The target was an HRDC domain-containing protein from an unclassified Clostridium.

Target sequence: MIKNNPKSKEELLNIKGIGKVKVDKYGDEILEAISRNDPKEKLHLALKEYRYNKSKAEEIQAYMVFTNDVLNQIVEKCPKNQDELIIIKGLGKVKIDKYGNDILEIVKRYNEI

Starting binder sequence: SEEEELEELEDELVDLLQKNGYSEEEINKIMRRVRGSRTNRRLLRRYFRKYRGNPRAFIRAFLRELQ

The predicted pose of the binder on its target:
């Protein structure tokens, strides 16, 4: 997923789902969190990359997969199963049916033990 | 690229509208107008730059221009 810790704003731009707007606004904060191996920041970036890949595969924009608000709730709540995923506002049954298992697997990967 | 930047700003607009209490239906209507016009997409970029750090002023001004 994030194979080499980015150490500069230029390297951040290589991460799928992270564009110039985010790097200009939050780049230093993101780099600092990555240097500390912050698991929530890594989960956030992993979900952004997943969303980007799905958006390109389905030929839709990222927010149409799930919005930043939904993404932030996933990072905050770290849902472990379908019941916890259902309570995330803005993530309806259609999206849970399409993306739910993938989301849960990604959360599990970054929420070890 | 310009296209990638514009798409990123559109995602940011959706996030901002959600945080400011707009319903899914309202947001979809706004985004159809934004994405359906190259002029509106570039206006979005200009207004994000102009109202950096002032999201409520941004929303008022940008939505007024769309109407």
């Amino acid at each position: 997923m994030i194979k080499n810790n980015p150490k500069s704003k230029e390297e951040l731009l290589n991460i799928k789902g992270i564009g110039k707007v985010k790097v200009d606004k939050y780049g230093d904060e993101i780099l600092e969190a990555i240097s500390r191996n912050d698991p929530k920041e890594k989960l956030h970036l992993a979900l952004k990359e997943y969303r980007y890949n799905k958006s390109k595969a389905e030929e839709i924009q990222a927010y149409m997969v799930f919005t930043n608000d939904v993404l932030n709730q996933i990072v905050e709540k770290c849902p472990k199963n379908q019941d916890e995923l259902i309570i995330i506002k803005g993530l309806g049954k259609v999206k849970i049916d399409k993306y739910g298992n993938d989301i849960l697997e990604i959360v599990k990967r970054y929420n070890e033990i | 690229s310009e296209e990638e930047e514009l798409e990123e700003l559109e995602d940011e607009l959706v996030d901002l509208l959600q945080k400011n209490g707009y319903s899914e239906e309202e947001i979809n209507k706004i985004m159809r107008r934004v994405r359906g016009s190259r002029t509106n997409r570039r206006l979005l970029r200009r207004y994000f730059r102009k109202y950096r750090g002032n999201p409520r002023a941004f929303i008022r001004a940008f939505l007024r221009e769309l109407q």

All structures and changes in binding described here were predicted by computation, and none was observed experimentally.

## Variant 1: Q18K

Q18K, in the binder's first helix, was predicted to bind worse than the starting design. It replaced a neutral amide with a positive charge, but neither design could be placed reliably on the target, so no contact explained the loss. The starting design remained the current lead.

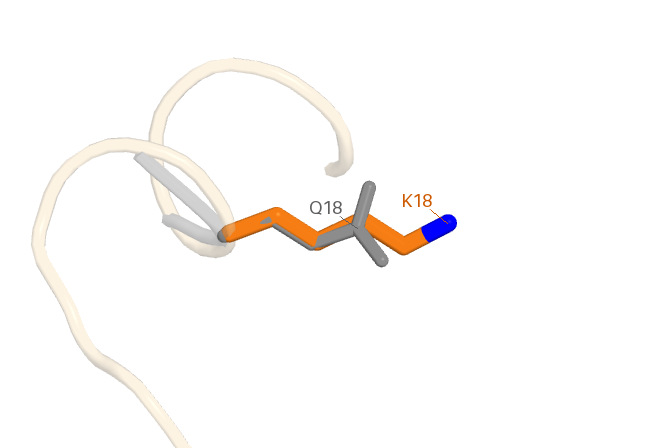
Q18K with the old binder overlaid on the new pose and no target residue near enough to draw; close-ups show old side chains in gray, new ones in orange and target residues in blue. The close-ups each come from a single predicted structure, whose polar contacts are dashed; the description keeps to bonds found in a majority of the models.

## Variant 2: L9I

L9I came out about level with the current lead in the prediction and was not kept. The edit preserved the size and hydrophobicity of this first-helix side chain, moving only its branch point, and the binder's placement stayed uncertain.

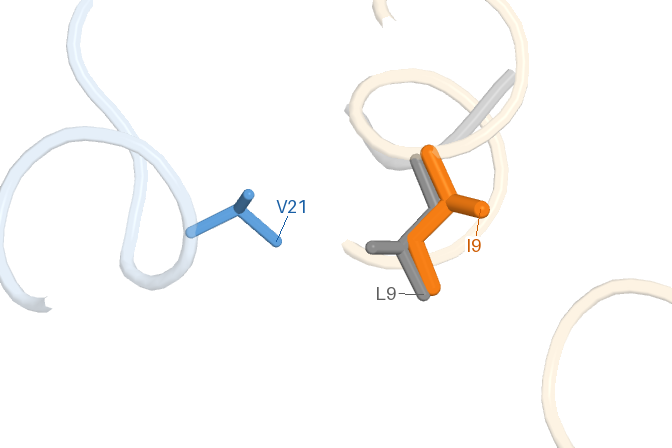
L9I, shown with target Val21.

## Variant 3: L9T and Q18E

With L9T and Q18E, the binder was less likely to bind than the current lead, by the model. Its first helix traded a leucine for a small polar residue less suited to helices and gained a negative charge. Without a dependable pose, neither edit could be tied to a contact.

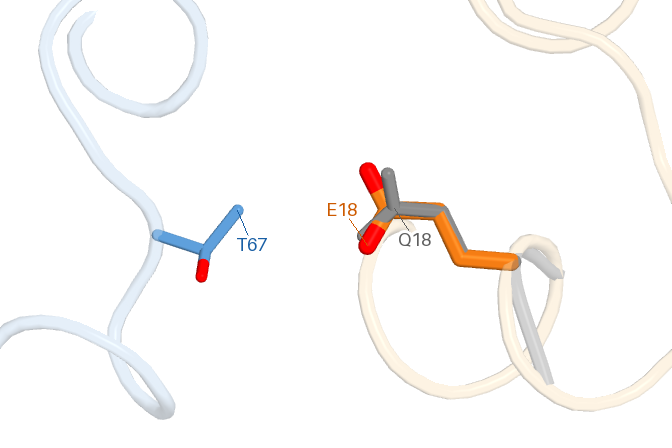
Q18E and target Thr67, with the old binder overlaid on the new pose.

## Variant 4: E8Q and V14A

E8Q and V14A together came out behind the current lead in the prediction. One removed a charge from the first helix and the other trimmed its hydrophobic surface. No clear binding mode emerged to show which mattered.

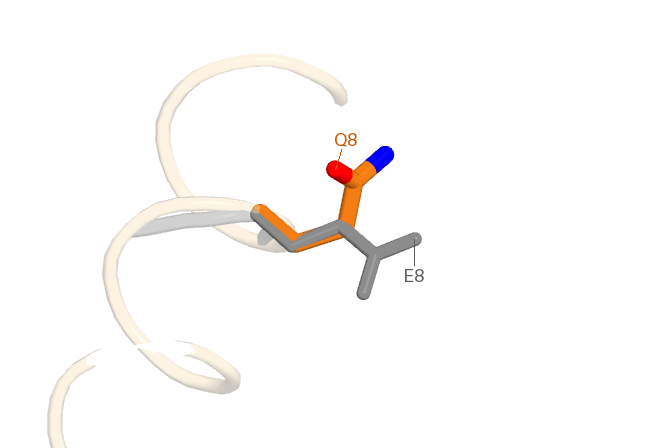
E8Q, with the old binder superposed on the new pose and no target residue within drawing range.

## Variant 5: N54D

N54D left the binder about as likely to bind as the current lead, by the model, and was not carried forward. It exchanged an amide for a similarly shaped acid in a binder loop, and the docking remained unresolved.

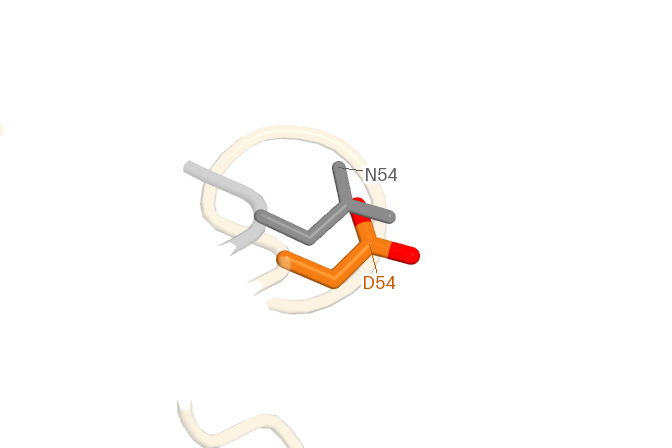
N54D, with no target residue close enough to show.

## Variant 6: E7Q, L9E and R35S

The combination of E7Q, L9E and R35S was predicted to bind worse than the current lead. In effect, a negative charge moved along the first helix at the expense of a leucine, while the second helix lost a long, positive side chain. The complex was too uncertain to reveal a cause.

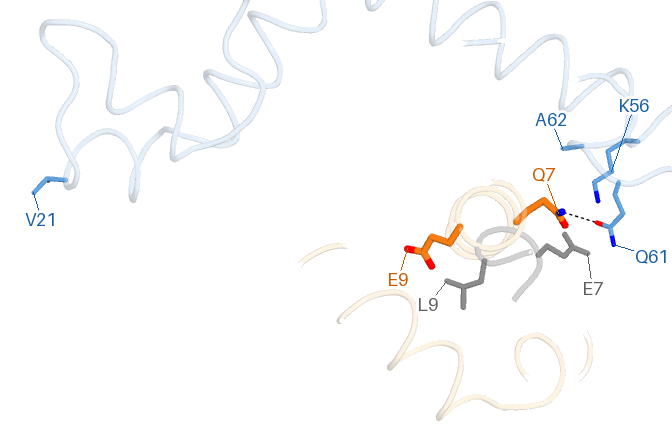
E7Q and L9E, shown with target Val21, Lys56, Gln61 and Ala62.

## Variant 7: E8Q and Q18Y

Pairing E8Q with Q18Y put the binder behind the current lead in the prediction. The first helix lost an acid and gained an aromatic ring, still without a convincing site on the target. As in variant 4, E8Q came with another edit, so its own effect stayed unknown.

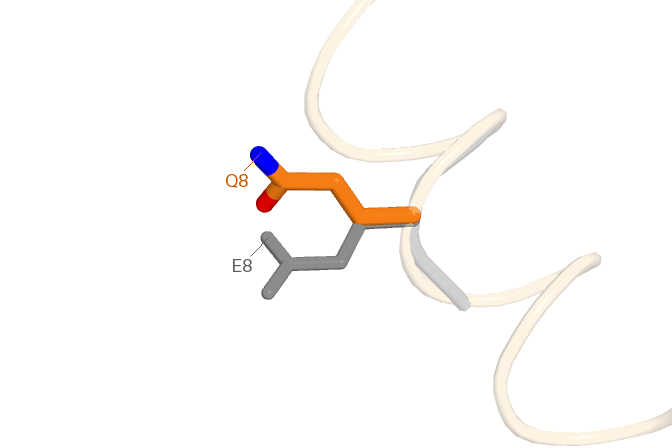
E8Q, with the old binder laid over the new pose and no target residue near enough to appear.

## Variant 8: E7W, E8V and E12D

E7W, E8V and E12D made the binder less likely to bind than the current lead, by the model. Two first-helix glutamates became hydrophobic and a third was shortened. Nonpolar surface can anchor an interface, but adding it here produced no trustworthy pose.

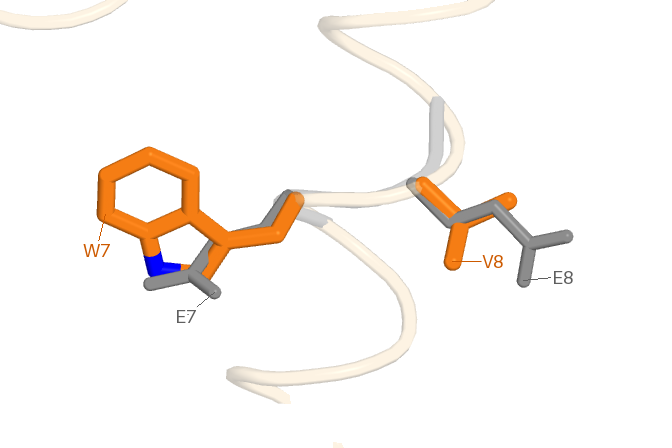
E8V and E7W, with the old binder overlaid on the new pose and no target residue in range.

## Variant 9: E7D, L9M and E12D

With E7D, L9M and E12D, the design was predicted to bind worse than the current lead. These first-helix edits preserved charge, and the placement stayed undefined. Aspartate favors helices less than glutamate does, so a less stable helix was one possible reason.

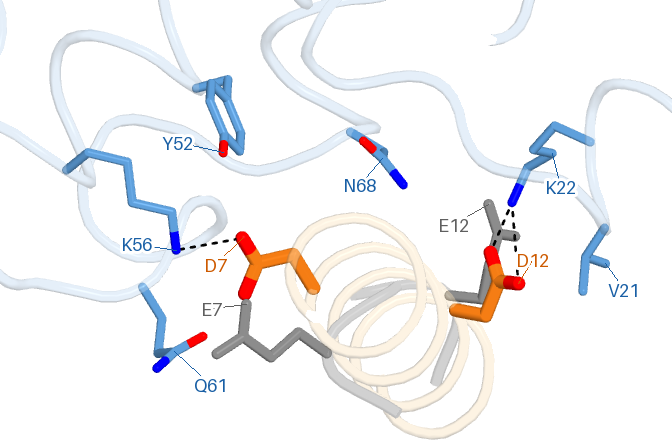
E12D and E7D, shown with target Val21, Lys22, Tyr52, Lys56, Gln61 and Asn68.

## Variant 10: D15Y and R35K

D15Y with R35K came out behind the current lead in the prediction. An aromatic ring replaced an acid on the first helix, and lysine kept the positive charge on the second. There were no reliable contacts to compare, and the starting design was still the current lead.

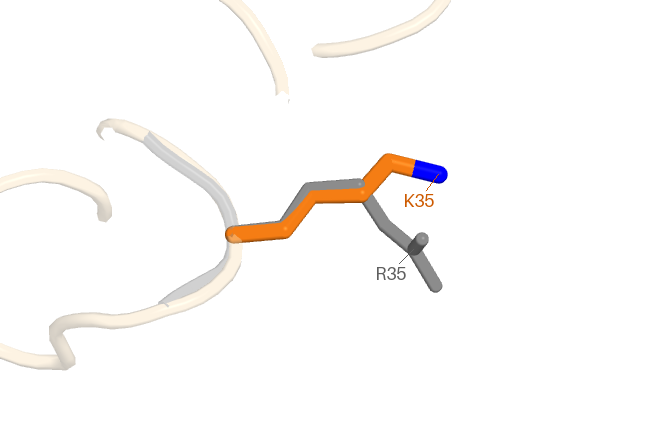
R35K, with the old binder superposed on the new pose and no target residue close enough to draw.

## Variant 11: E10Q, D11L and K19A

The binder carrying E10Q, D11L and K19A was predicted to bind far better and became the current lead. Its first helix now had a well-defined place on the target. Binder Leu11 nestled against target Arg51, Ala62, Tyr63 and Asn68, while binder Gln10 hydrogen-bonded to target Gln61 and rested against target Tyr63. Binder Ala19 made no consistent contact.

Leucine plausibly suited this patch because a methyl group, an aromatic ring and the aliphatic stem of an arginine offer nonpolar surface, where burying an aspartate would be costly. That made D11L an appealing explanation, but the three edits arrived together and none could take the credit alone.

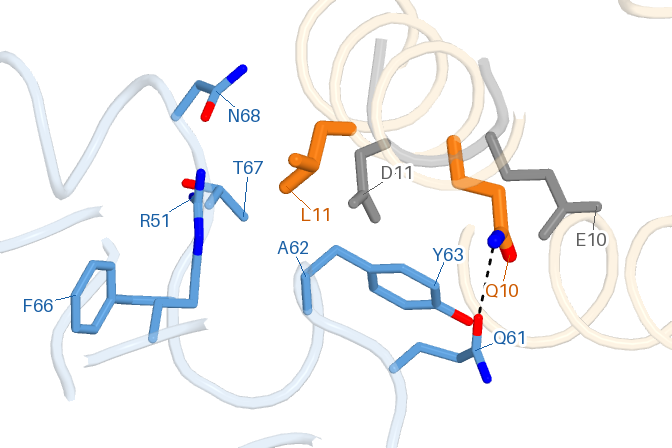
D11L and E10Q, shown with target Arg51, Gln61, Ala62, Tyr63, Phe66, Thr67 and Asn68.

## Variant 12: I27V and F48M

Adding I27V and F48M brought the design out ahead in the prediction, and both were carried into the current lead. Neither binder position, 27 in the second helix or 48 in the third, held a steady contact with the target before or after. Elsewhere, binder Val14 began to pack against Thr67 in a target loop. The smaller valine and more flexible methionine may have changed how the binder's helices fitted together, adjusting the binding face indirectly.

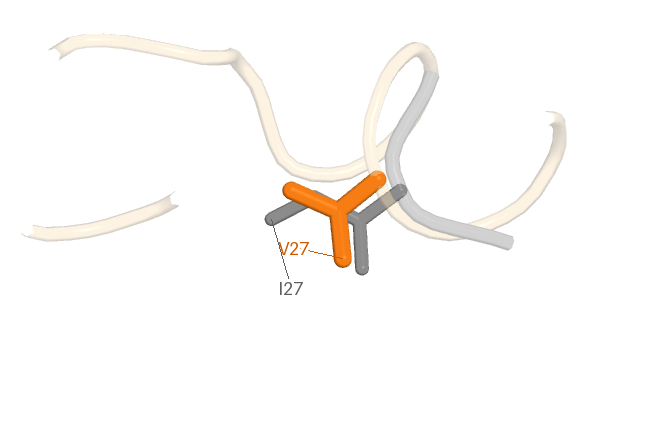
I27V, with no target residue within drawing distance.

## Variant 13: E7L, E8L and L11F

E7L, E8L and L11F left the binder far less likely to bind, by the model. In the current lead, binder Glu7 formed a salt bridge with target Lys25 and leaned on target Ala62, binder Glu8 grazed target Tyr26, and binder Leu11 sat among target Arg51, Ala62, Tyr63 and Asn68. After the edits, the pose was no longer dependable. Leucine could not replace the charge pairing, and phenylalanine may have been too bulky for the Leu11 site, though these effects were not separated.

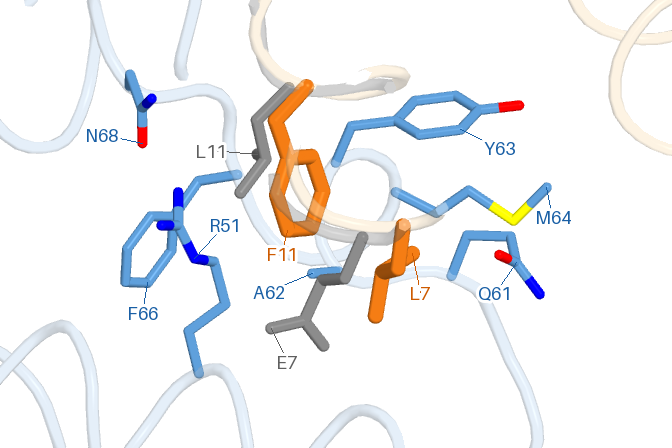
L11F and E7L overlaid on the earlier design's pose, with target residues including Arg51, Ala62, Tyr63 and Asn68.

## Variant 14: N20L

N20L was predicted to bind worse than the current lead. Neither asparagine nor leucine at this first-helix position engaged the target consistently, yet binder Val14 lost its packing against target Thr67. The effect was presumably indirect, and the contacts did not show how it arose.

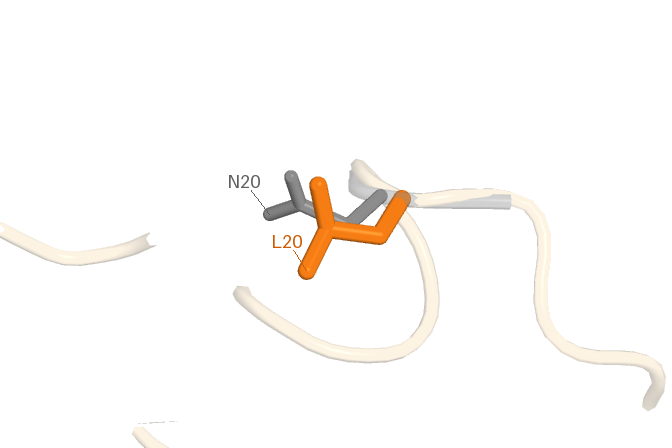
N20L, with the old binder laid over the new pose and no target residue near enough to show.

## Variant 15: E7R, L11M and Q18D

Together, E7R, L11M and Q18D came out far behind the current lead in the prediction, and the binder lost its defined placement. Arginine reversed the charge that had paired binder Glu7 with target Lys25, possibly causing repulsion. Methionine kept binder position 11 hydrophobic but lacked the branched shape that had fitted beside target Ala62 and Tyr63. Binder Gln18 had only brushed target Thr67, so it had less to lose, although its edit could not be ruled out as a cause.

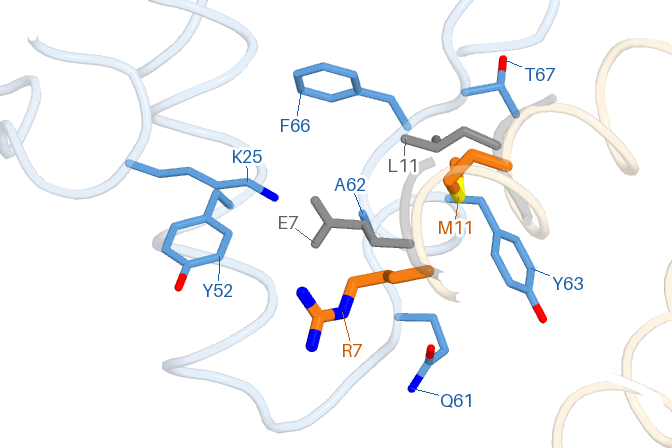
L11M and E7R overlaid on the earlier design's pose, with target residues including Lys25, Ala62, Tyr63 and Thr67.

## Variant 16: R35H

R35H made the binder more likely to bind, by the model, and this variant became the current lead. On the binder's second helix, Arg35 had lain against target Gln61, Tyr63 and Met64 and hydrogen-bonded to that tyrosine. The shorter His35 kept only the packing against Gln61.

Other contacts changed with it. Binder Asn28 gained a hydrogen bond to target Tyr63, binder Met31 gained a backbone hydrogen bond to target Gln61, and binder Asp15 settled against target Asp69. Meanwhile binder Gln10 let go of target Gln61 and Tyr63, and binder Leu11 lost touch with target Asn68. The gain belonged to this single edit, even though the new side chain itself touched less of the target. Perhaps removing the long arginine let the rest of the second helix fit more closely.

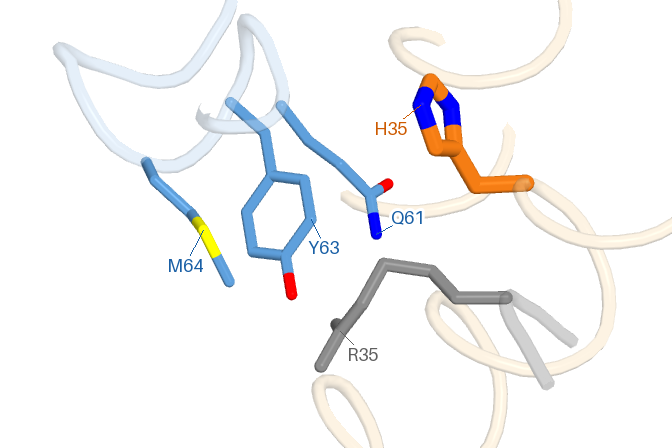
R35H, shown with target Gln61, Tyr63 and Met64.

## Variant 17: V14F and H35S

With V14F and H35S, the binder was predicted to bind far worse than the current lead. Binder Val14 had packed against target Tyr63, and phenylalanine reached target Thr67 as well. Binder Ser35 gave up histidine's contact with target Gln61, instead touching and hydrogen-bonding to target Tyr63.

Binder Glu7 also gained a salt bridge to target Lys56, binder Gln10 a hydrogen bond to target Gln61, and binder Leu11 a contact with target Thr67. However, binder Asp15 stopped packing against target Asn68 and Asp69, and binder Asn28 lost its hydrogen bond to target Tyr63. The new contacts apparently did not compensate. The larger ring may have disturbed the fit, or serine may have competed for the tyrosine.

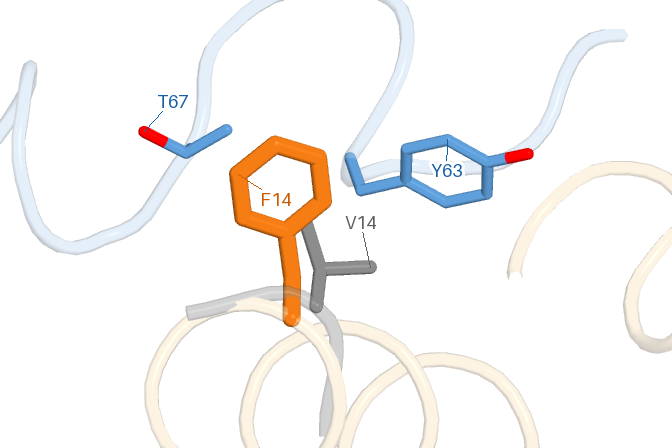
V14F, shown with target Tyr63 and Thr67.

## Variant 18: Q18K, V27I and H35F

Q18K, V27I and H35F put the design far behind the current lead in the prediction. Binder Lys18 skimmed target Thr67, as glutamine had, and also target Asp69. Binder Ile27 lost valine's faint contact with target Tyr63, and binder Phe35 found no lasting partner where histidine had met target Gln61.

The whole binder shifted. Its Glu3 paired with target Lys56, and its Glu7 and Gln10 packed against target Ala62 and Gln61, respectively. Gone were the salt bridge from binder Glu8 to target Lys48, the packing of binder Leu11 against target Ala62, and the hydrogen bond from binder Asn28 to target Tyr63. A larger, wholly nonpolar ring may have suited target Gln61 less than histidine did, but H35F was never tested alone.

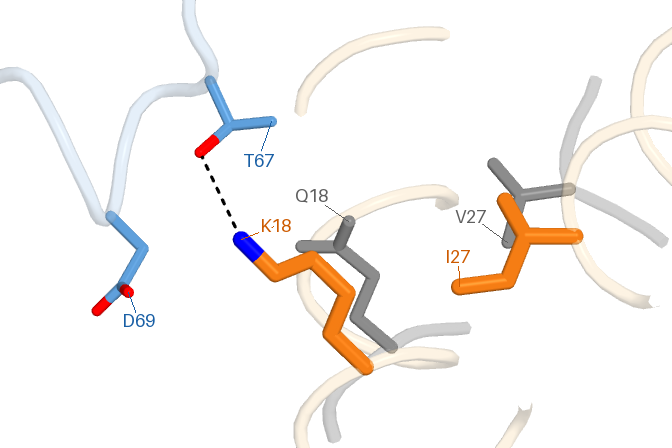
Q18K and V27I, shown with target Thr67 and Asp69.

## The resulting design and what the target favored

The best design was variant 16, which carried E10Q, D11L, K19A, I27V, R35H and F48M. It was predicted to bind far better than the starting design, with a confidently modelled interface.

Final binder sequence: SEEEELEELQLELVDLLQANGYSEEEVNKIMRRVHGSRTNRRLLRRYMRKYRGNPRAFIRAFLRELQ

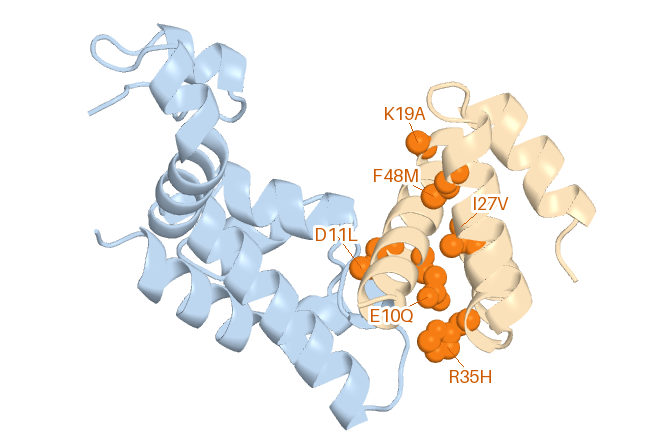
The whole final complex, with the target in pale blue, the binder in pale orange and side chains that differ from the start as orange spheres.

The predictions favored a binder whose first two helices gathered around target Tyr63. Medium-sized hydrophobic side chains carried the center: binder Leu11, Val14 and Met31 all packed against that tyrosine, and Leu11 also reached target Arg51 and Ala62.

Polar groups completed the interface. An acid at binder position 8 paired with target Lys48, and binder Asp15 lay against target Asn68 and Asp69, hydrogen-bonding to the latter's backbone. The amide of binder Asn28 bonded to target Tyr63, while target Gln61 met binder Met31 through a backbone hydrogen bond and binder His35 through packing. Histidine over arginine at position 35 was the only gain traced to a single edit.

The predictions disfavored combinations that put phenylalanine at binder positions 11, 14 or 35, replaced Glu7 and Leu11 together, or shrank His35 to serine, although individual blame was uncertain. Positions without steady target contacts mattered too: the model preferred binder Val27 and Met48 as a pair, and asparagine over leucine at binder position 20.